Side-chain replacements in a nanobody against a bacterial YceI family protein

The target is a bacterial YceI family protein, with this sequence: MPEDSDELTRVVSGVHVPARGTYKIDPVHTFVRFGAQHLVVGRVRGRLVNVAGTIVVGESPIDLTLDVEIDPASVTTLNDVRDADLRSPRFLDVATFPKMTYRSKSATVSPQNRWLIAGELRLRNIARIVQLEAALGGVIVDSQGMARVGYHATGSLTRTDFGLTTDLEKETGGIAVSEDVVISIDVEATRSLT

The starting binder is a nanobody: QVQLVESGGGLVQAGGSLRLSCAASGFTNTIPRMAWYRQAPGKEREWVAAINVFTGRTRYADSVKGRFTISRDNAKNTVYLQMNSLKPEDTAVYYCNVKTYDDDVDFYDYWGQGTQVTVSA

Predicted complex (target, then binder):
């Protein structure tokens, strides 16, 4: 009789983690949300809705490996004119760079059971380390009988590090908030049979 | 309950140094950035320095570059402002500012009560 190895979750060194395995990201239930604040117009918020890849959960809590692809053409801010601009050579240039990728390099776990993940984001033709803070939302059995994991993650990047320099207006005596992009991610992934 | 508590202000002679701190507590939303502002008598509040919590990137107003250093204690949500080579023009009330966002990326803005810095000639 299997012990905890067949459970959906396990506790390792006081950290609640999913069962070991490769989990395939479910693009339908995975959303990358982002936002930036502009001085004059308030803020811009958007989503990247076409996300695919894998999450590999290993033996220890820090054995968490991500290999993610995002279609930048899937960007939406619910504004057709802005979305067209975001896809254009001024910003994401999706015709030239049809893929964004995120590949994790390391992970640590905090005393509050949150993961700090360092990974390489490739956006356009530039790769930079972007950190994410993640929390396990839970693990269930889905309608197909497969283990399904949910994570929520947050982070930030500086868009000029990726050559996205349009709208770089500095305020005298103010913070250039438009350079910093904050990130909120909801991920669902299903465990592979093999 | 959200609180921002500044400390470390005081009276110092020109050329001296002070270290301000701001302890942030009670926040449930994500904090992507912590910042310092100041307001001198009769003037508008002006930005001084900021640190991005995720990247560690720091930014400074031109008037304080090379003299002030912002830093953060990752374990405590505490931000510091090391102020060196202080000038009478640095005399102001210094405010801690935190901007947060929720899961839908709605932004919320919070201010401390301020701490007085007085630089005598």
């Amino acid at each position: 009789m299997p012990e905890d190895s067949d459970e959906l979750t396990r506790v390792v060194s006081g950290v609640h983690v999913p069962a070991r395995g490769t989990y395939k990201i479910d693009p339908v239930h995975t959303f990358v949300r982002f936002g930036a604040q502009h001085l004059v117009v308030g803020r811009v918020r958007g989503r990247l809705v076409n996300v695919a890849g894998t999450i590999v959960v290993g033996e220890s809590p820090i054995d968490l490996t991500l290999d993610v692809e995002i279609d930048p053409a899937s960007v939406t801010t619910l504004n057709d004119v802005r979305d067209a601009d975001l896809r254009s050579p001024r910003f994401l240039d999706v015709a030239t760079f049809p893929k964004m990728t995120y590949r994790s390099k390391s992970a640590t776990v905090s005393p509050q059971n949150r993961w700090l993940i360092a990974g390489e984001l490739r956006l356009r033709n530039i790769a930079r380390i972007v950190q994410l803070e993640a929390a396990l939302g839970g693990v269930i059995v889905d309608s197909q009988g497969m283990a399904r994991v949910g994570y929520h993650a947050t982070g930030s990047l500086t868009r000029t590090d990726f050559g996205l320099t349009t709208d770089l207006e500095k305020e005298t005596g103010g913070i250039a908030v438009s350079e910093d992009v904050v990130i909120s991610i909801d991920v669902e992934a299903t465990r592979s049979l093999t | 309950q959200v609180q921002l508590v500044e400390s470390g202000g005081g009276l110092v002679q020109a050329g001296g140094s002070l270290r301000l701190s701001c302890a942030a507590s009670g926040f449930t939303n994500t904090i992507p950035r912590m910042a310092w502002y100041r307001q001198a008598p009769g003037k508008e509040r002006e930005w001084v320095a900021a640190i991005n919590v995720f990247t560690g990137r720091t930014r400074y107003a031109d008037s304080v570059k090379g003299r002030f250093t912002i830093s953060r204690d990752n374990a405590k949500n505490t931000v510091y402002l090391q102020m060196n080579s202080l000038k009478p023009e640095d005399t102001a009330v210094y405010y801690c500012n935190v901007k947060t966002y929720d899961d839908d990326v709605d932004f919320y803005d919070y201010w401390g009560q301020g701490t007085q810095v007085t630089v005598s000639a």

Residues are numbered sequentially along each chain, without an antibody numbering scheme. All structures and binding changes here are predicted by computation, not observed in experiments.

The site lies mostly on target strands, including R33 to Q37, R43, R45, T154 to T158 and D180 to S184, with E179, T160 and D161 close by. The binder meets it with CDR1 (positions 30 and 32), CDR2 (52 to 59) and CDR3 (99 to 107). Each trial alters the working design, the best so far, and is compared with it.

Trial 1 makes T55->S in CDR2, where the binder's threonine only grazes target S156. The bar is predicted binding at least as good as the working design's. Does this variant clear it?

Result: No, it falls far short, and no reliable pose emerges. So faint a contact does not explain so large a loss.

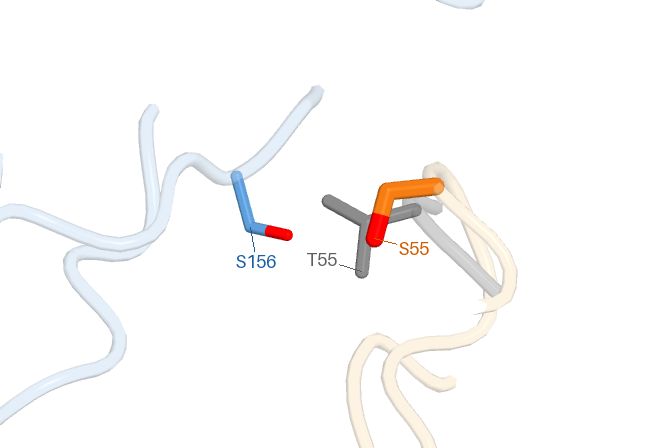
T55->S beside target S156, with the old side chain gray, the new one orange and target residues blue. Dashes in these pictures mark polar contacts in a single prediction; some don't hold up in repeat predictions, and the text doesn't count them.

Trial 2 makes V105->F in CDR3. The valine rests against target R33, F34 and R45. What is the likely effect?

Result: Likely a loss in binding, with the binder's placement uncertain. The larger ring may not be accommodated in the loop as it stands.

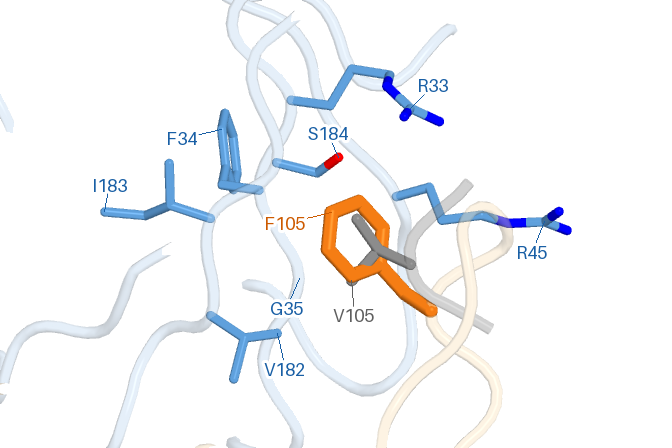
V105->F with target R33, F34, G35, R45 and V182 to S184.

Trial 3 combines A50->L in CDR2 with Y101->S in CDR3. A50 has no lasting target contact, while Y101 lies against target T154, V182 and I183 and hydrogen bonds to the backbone of G155 and I183. Could the pair weaken the modelled interaction?

Result: Yes, it likely weakens it greatly, and the pose is unresolved. Serine lacks tyrosine's ring and reach, a plausible cause, though L50 may contribute.

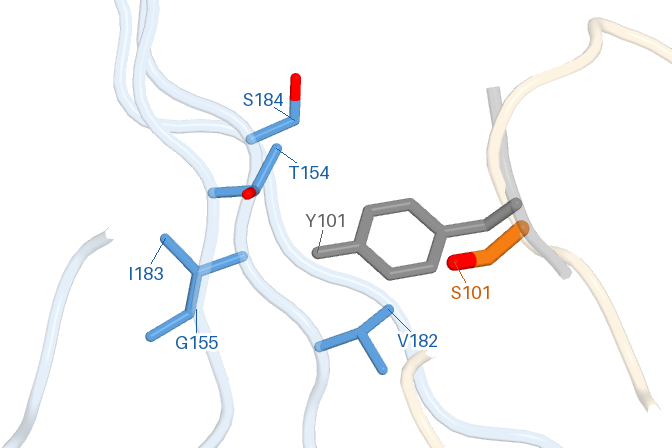
Y101->S, laid onto the earlier design's pose, with target T154, G155 and V182 to S184.

Trial 4 pairs F54->K in CDR2 with D106->Y in CDR3. F54 covers target T154, G155 and S156, and D106 forms salt bridges with target R43 and R45. Does this reduce predicted binding?

Result: Yes, sharply, and no dependable pose is found. A flat ring gives way to a flexible cation and the salt-bridging charge disappears, but the two effects cannot be separated.

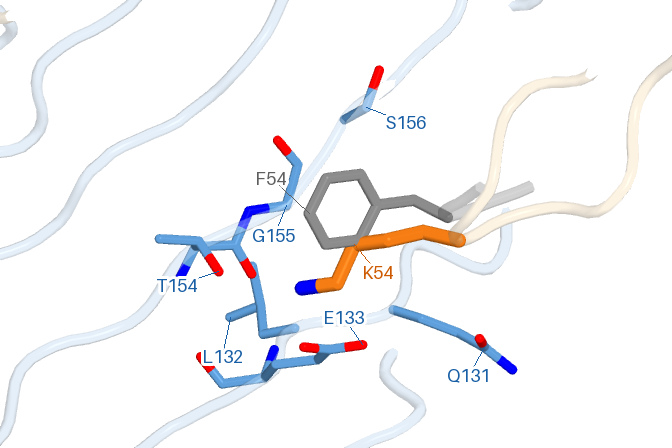
F54->K, laid onto the earlier design's pose, with target Q131 to E133 and T154 to S156.

Trial 5 makes Y101->W, replacing the tyrosine that bonds to the backbone of target G155 and I183. Does the variant at least equal the working design in predicted binding?

Result: No, it falls well below, with no trustworthy pose. Tryptophan is bulkier and has no hydroxyl, so an aromatic ring alone seems insufficient.

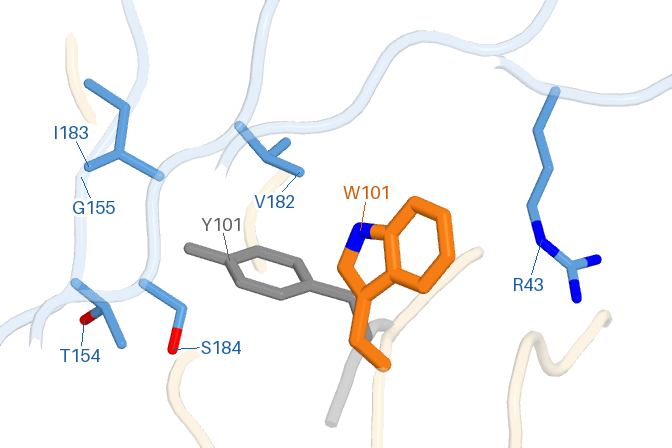
Y101->W, laid onto the earlier design's pose, with target R43, T154, G155 and V182 to S184.

Trial 6 makes F54->L and R57->N in CDR2. F54 lies over target T154 to S156, while R57 hydrogen bonds to target T158 and pairs with D161. What effect should be expected?

Result: Likely a large loss in binding, and the placement is doubtful. Leucine lacks a flat face and asparagine cannot form a salt bridge, so either could be responsible.

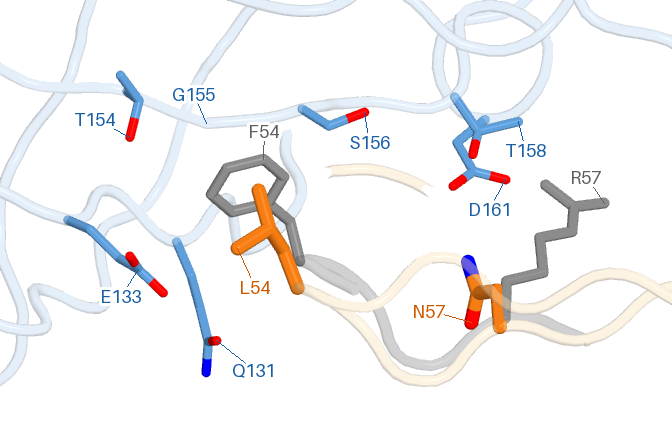
F54->L and R57->N, laid onto the earlier design's pose, with target Q131, E133, T154 to S156, T158 and D161.

Trial 7 joins R59->V in CDR2 with Y101->T. R59 forms a salt bridge with target E179, and Y101 sits against target T154, V182 and I183. Could these replacements weaken the interaction?

Result: Yes, they likely weaken it severely, leaving no clear pose. Threonine's hydroxyl probably cannot reach where tyrosine's does, but the lost charge at 59 may matter too.

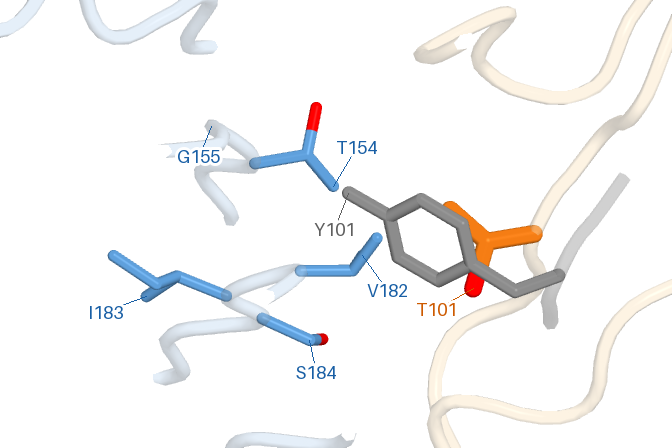
Y101->T with target T154, G155 and V182 to S184.

Trial 8 makes T30->F in CDR1, where the threonine leans on target T154. Does this reduce predicted binding?

Result: Yes, it reduces it. F30 still rests on T154, so the extra bulk finds no new partner, though the contacts do not explain the loss.

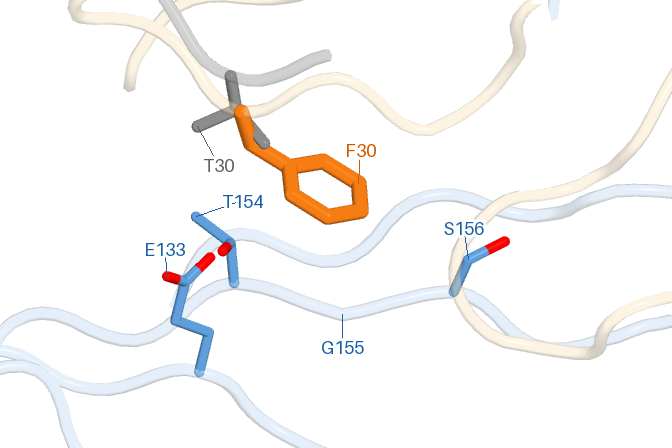
T30->F with target E133 and T154 to S156.

Trial 9 makes N52->S in CDR2. The asparagine hydrogen bonds to target S156 and D180. Is the variant predicted to bind at least as well as the working design?

Result: No, it falls far short, and its pose is uncertain. An amide can both donate and accept hydrogen bonds, and serine is probably too short to span the same partners.

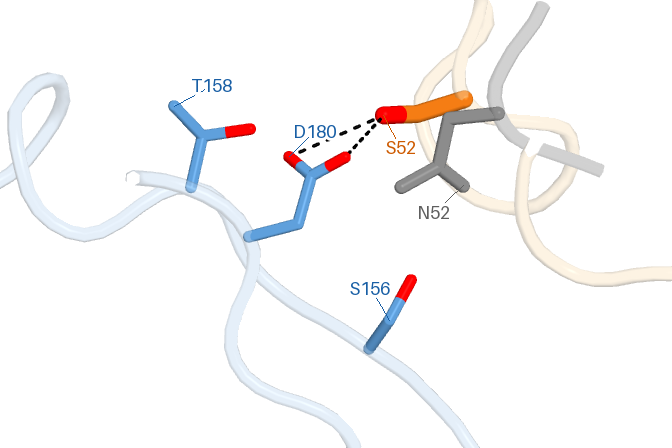
N52->S with target S156, T158 and D180.

Trial 10 combines V105->F and D106->Y. V105 touches target R33, F34 and R45, and D106 pairs with target R43 and R45. What is the likely effect?

Result: Likely a gain in binding, and this becomes the working design. F105 keeps valine's partners and adds target G35, V182 and S184, while Y106 lies against R43 and hydrogen bonds to it. New backbone hydrogen bonds link binder D103 to target R33 and binder D104 to target R43. Binder K99 no longer rests on target Q37, nor Y101 on T154, and D103 loses its bond to target H152.

Since F105 alone does worse, the neighbors may let the loop settle together, with broader packing outweighing the lost salt bridges. Y106 is never tried alone, so the credit belongs to the pair.

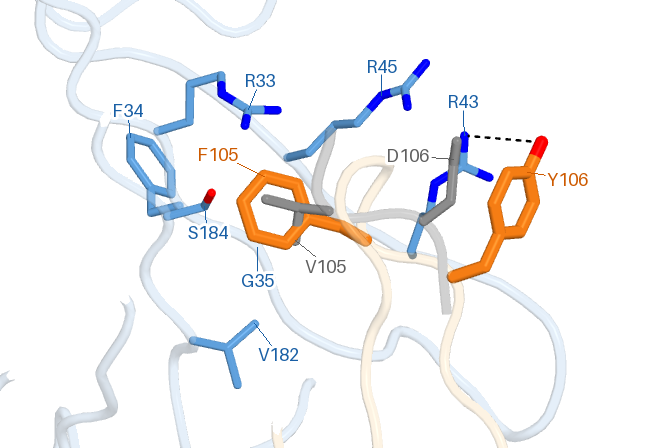
V105->F and D106->Y with target R33 to G35, R43, R45, V182 and S184.

Trial 11 makes T55->S in the new working design, where T55 brushes target S156, L157 and T158. Could it weaken the interaction?

Result: Unlikely; it should strengthen it, and S55 is kept. The serine hydrogen bonds to target T158. Binder N52 also gains a bond to T158 and packs against D180, and binder R59 packs against target E179. Losing a methyl group may let CDR2 sit closer, but given trial 1, apparently only once CDR3 has changed.

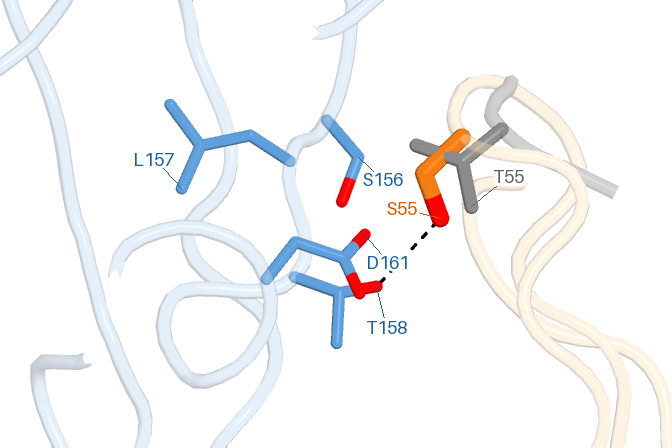
T55->S with target S156 to T158 and D161.

Trial 12 makes P32->F in CDR1, where the proline touches target V182. Does this reduce predicted binding?

Result: No, it increases it, and F32 is carried forward. The ring covers target D180 as well as V182, and binder R59 gains a hydrogen bond to target T160. The wider coverage probably outweighs what goes: binder T30's bond to target T154, and N52's bond to T158 and packing against D180.

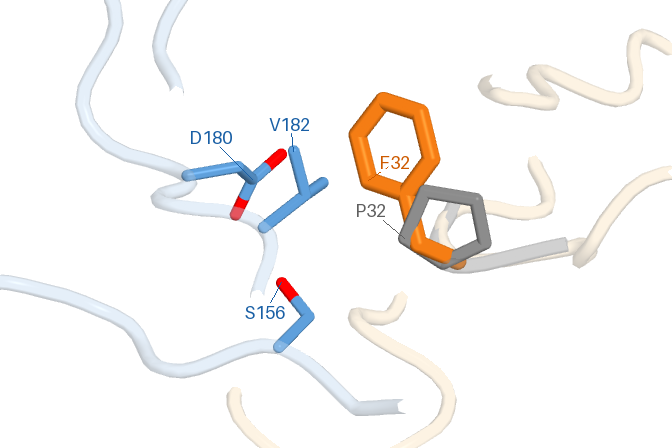
P32->F with target S156, D180 and V182.

Trial 13 makes N52->H, replacing the amide that links target S156 and D180. Does its predicted binding reach the bar set by the working design?

Result: No, it falls short. H52 bonds to D180 but not S156. Together with trial 9, this suggests that asparagine's length and geometry suit the gap.

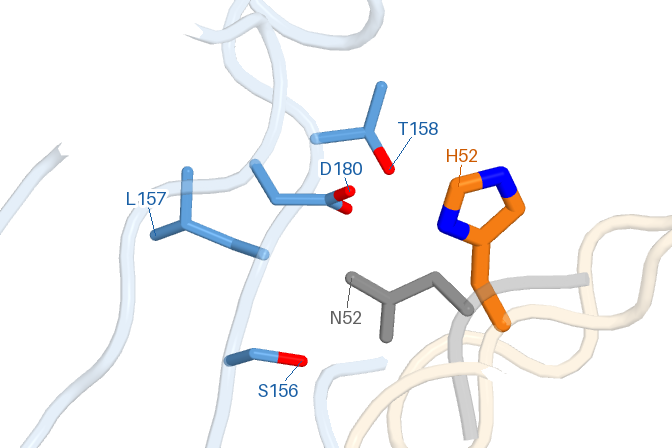
N52->H with target S156 to T158 and D180.

Trial 14 makes R59->L. The arginine hydrogen bonds to target T160 and forms a salt bridge with E179. What is the likely effect?

Result: Likely a loss in binding. L59 only skims E179. Like the valine in trial 7, it has no charge or hydrogen bond to offer this polar patch, which probably accounts for the drop.

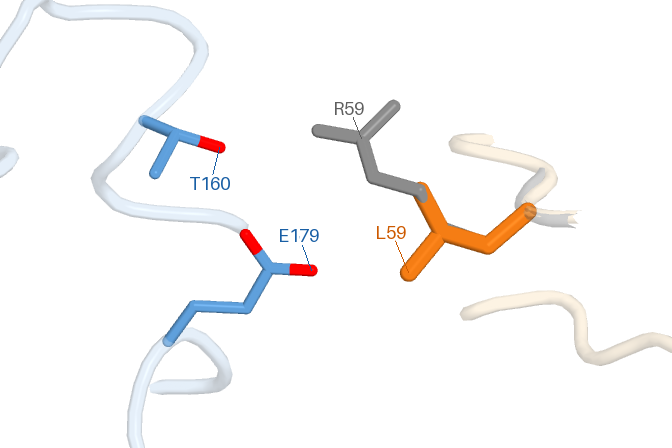
R59->L with target T160 and E179.

Trial 15 makes Y106->M. The tyrosine lies along target R43 and hydrogen bonds to it. Could this weaken the interaction?

Result: Unlikely; it should stay similar, and the working design keeps Y106. Methionine packs against R43 without the hydrogen bond, suggesting that packing is what counts here.

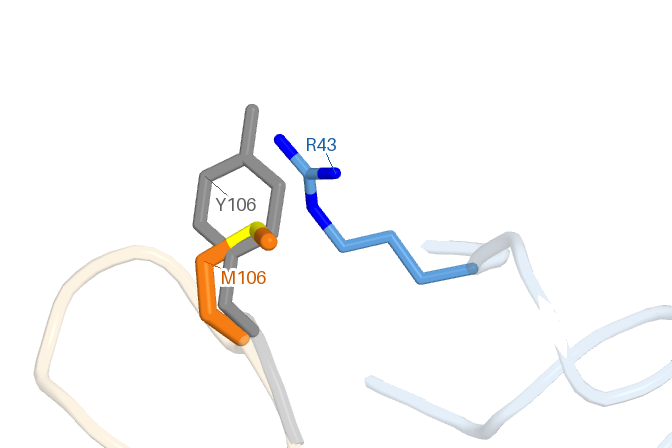
Y106->M with target R43.

Trial 16 makes F107->L in CDR3, where the ring contacts target A36, Q37 and V182. Does this reduce predicted binding?

Result: No, binding holds about level, and F107 stays. L107 makes only light contact with Q37, and binder D104 loses its backbone bond to target R43. Gains elsewhere may compensate: binder T30 bonds to target T154, F32 meets S156, and F54 meets L132.

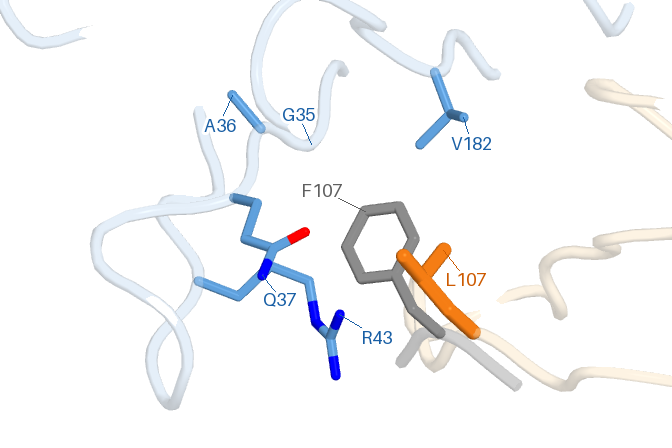
F107->L with target G35 to Q37, R43 and V182.

The best design overall comes from trial 12 and carries P32->F, T55->S, V105->F and D106->Y. It is predicted to bind far better than the start, with a confidently modelled interface. Its sequence is: QVQLVESGGGLVQAGGSLRLSCAASGFTNTIFRMAWYRQAPGKEREWVAAINVFSGRTRYADSVKGRFTISRDNAKNTVYLQMNSLKPEDTAVYYCNVKTYDDDFYFYDYWGQGTQVTVSA

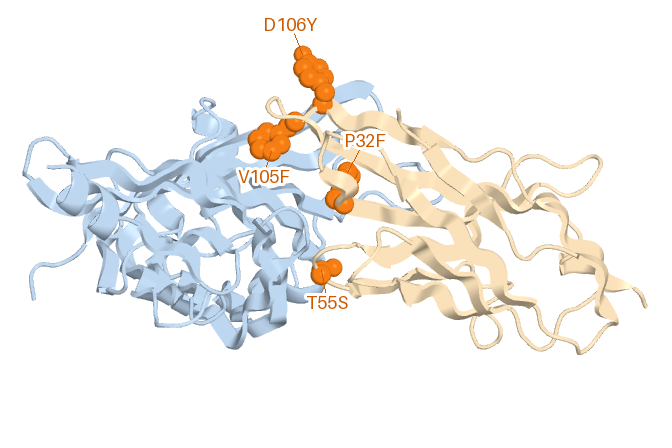
The final complex, with the target pale blue, the binder pale orange and side chains that differ from the start as orange spheres.

Against this target, the predictions favor aromatic side chains spread over the strands. Binder F32 and F105 both cover target V182, and Y101 adds packing and hydrogen bonds to the target backbone. Position 106 works with F105 and accepts tyrosine or methionine against target R43, while 107 tolerates phenylalanine or leucine. The backbone of binder D103 and D104 helps secure CDR3.

In CDR2 they favor precise polar partners: N52 for target S156 and D180, R59 for E179 and T160, and, once CDR3 has changed, S55 for T158. F54 over target G155 and S156 and R57 opposite D161 also look worth keeping, though both are tested only in pairs.

The predictions argue against a bulky ring at 30, serine or histidine at 52, a nonpolar residue at 59, and any of the tested substitutes for Y101. They also favor judging a replacement in context, since F105 and S55 each lose alone in the starting design yet belong to the best one.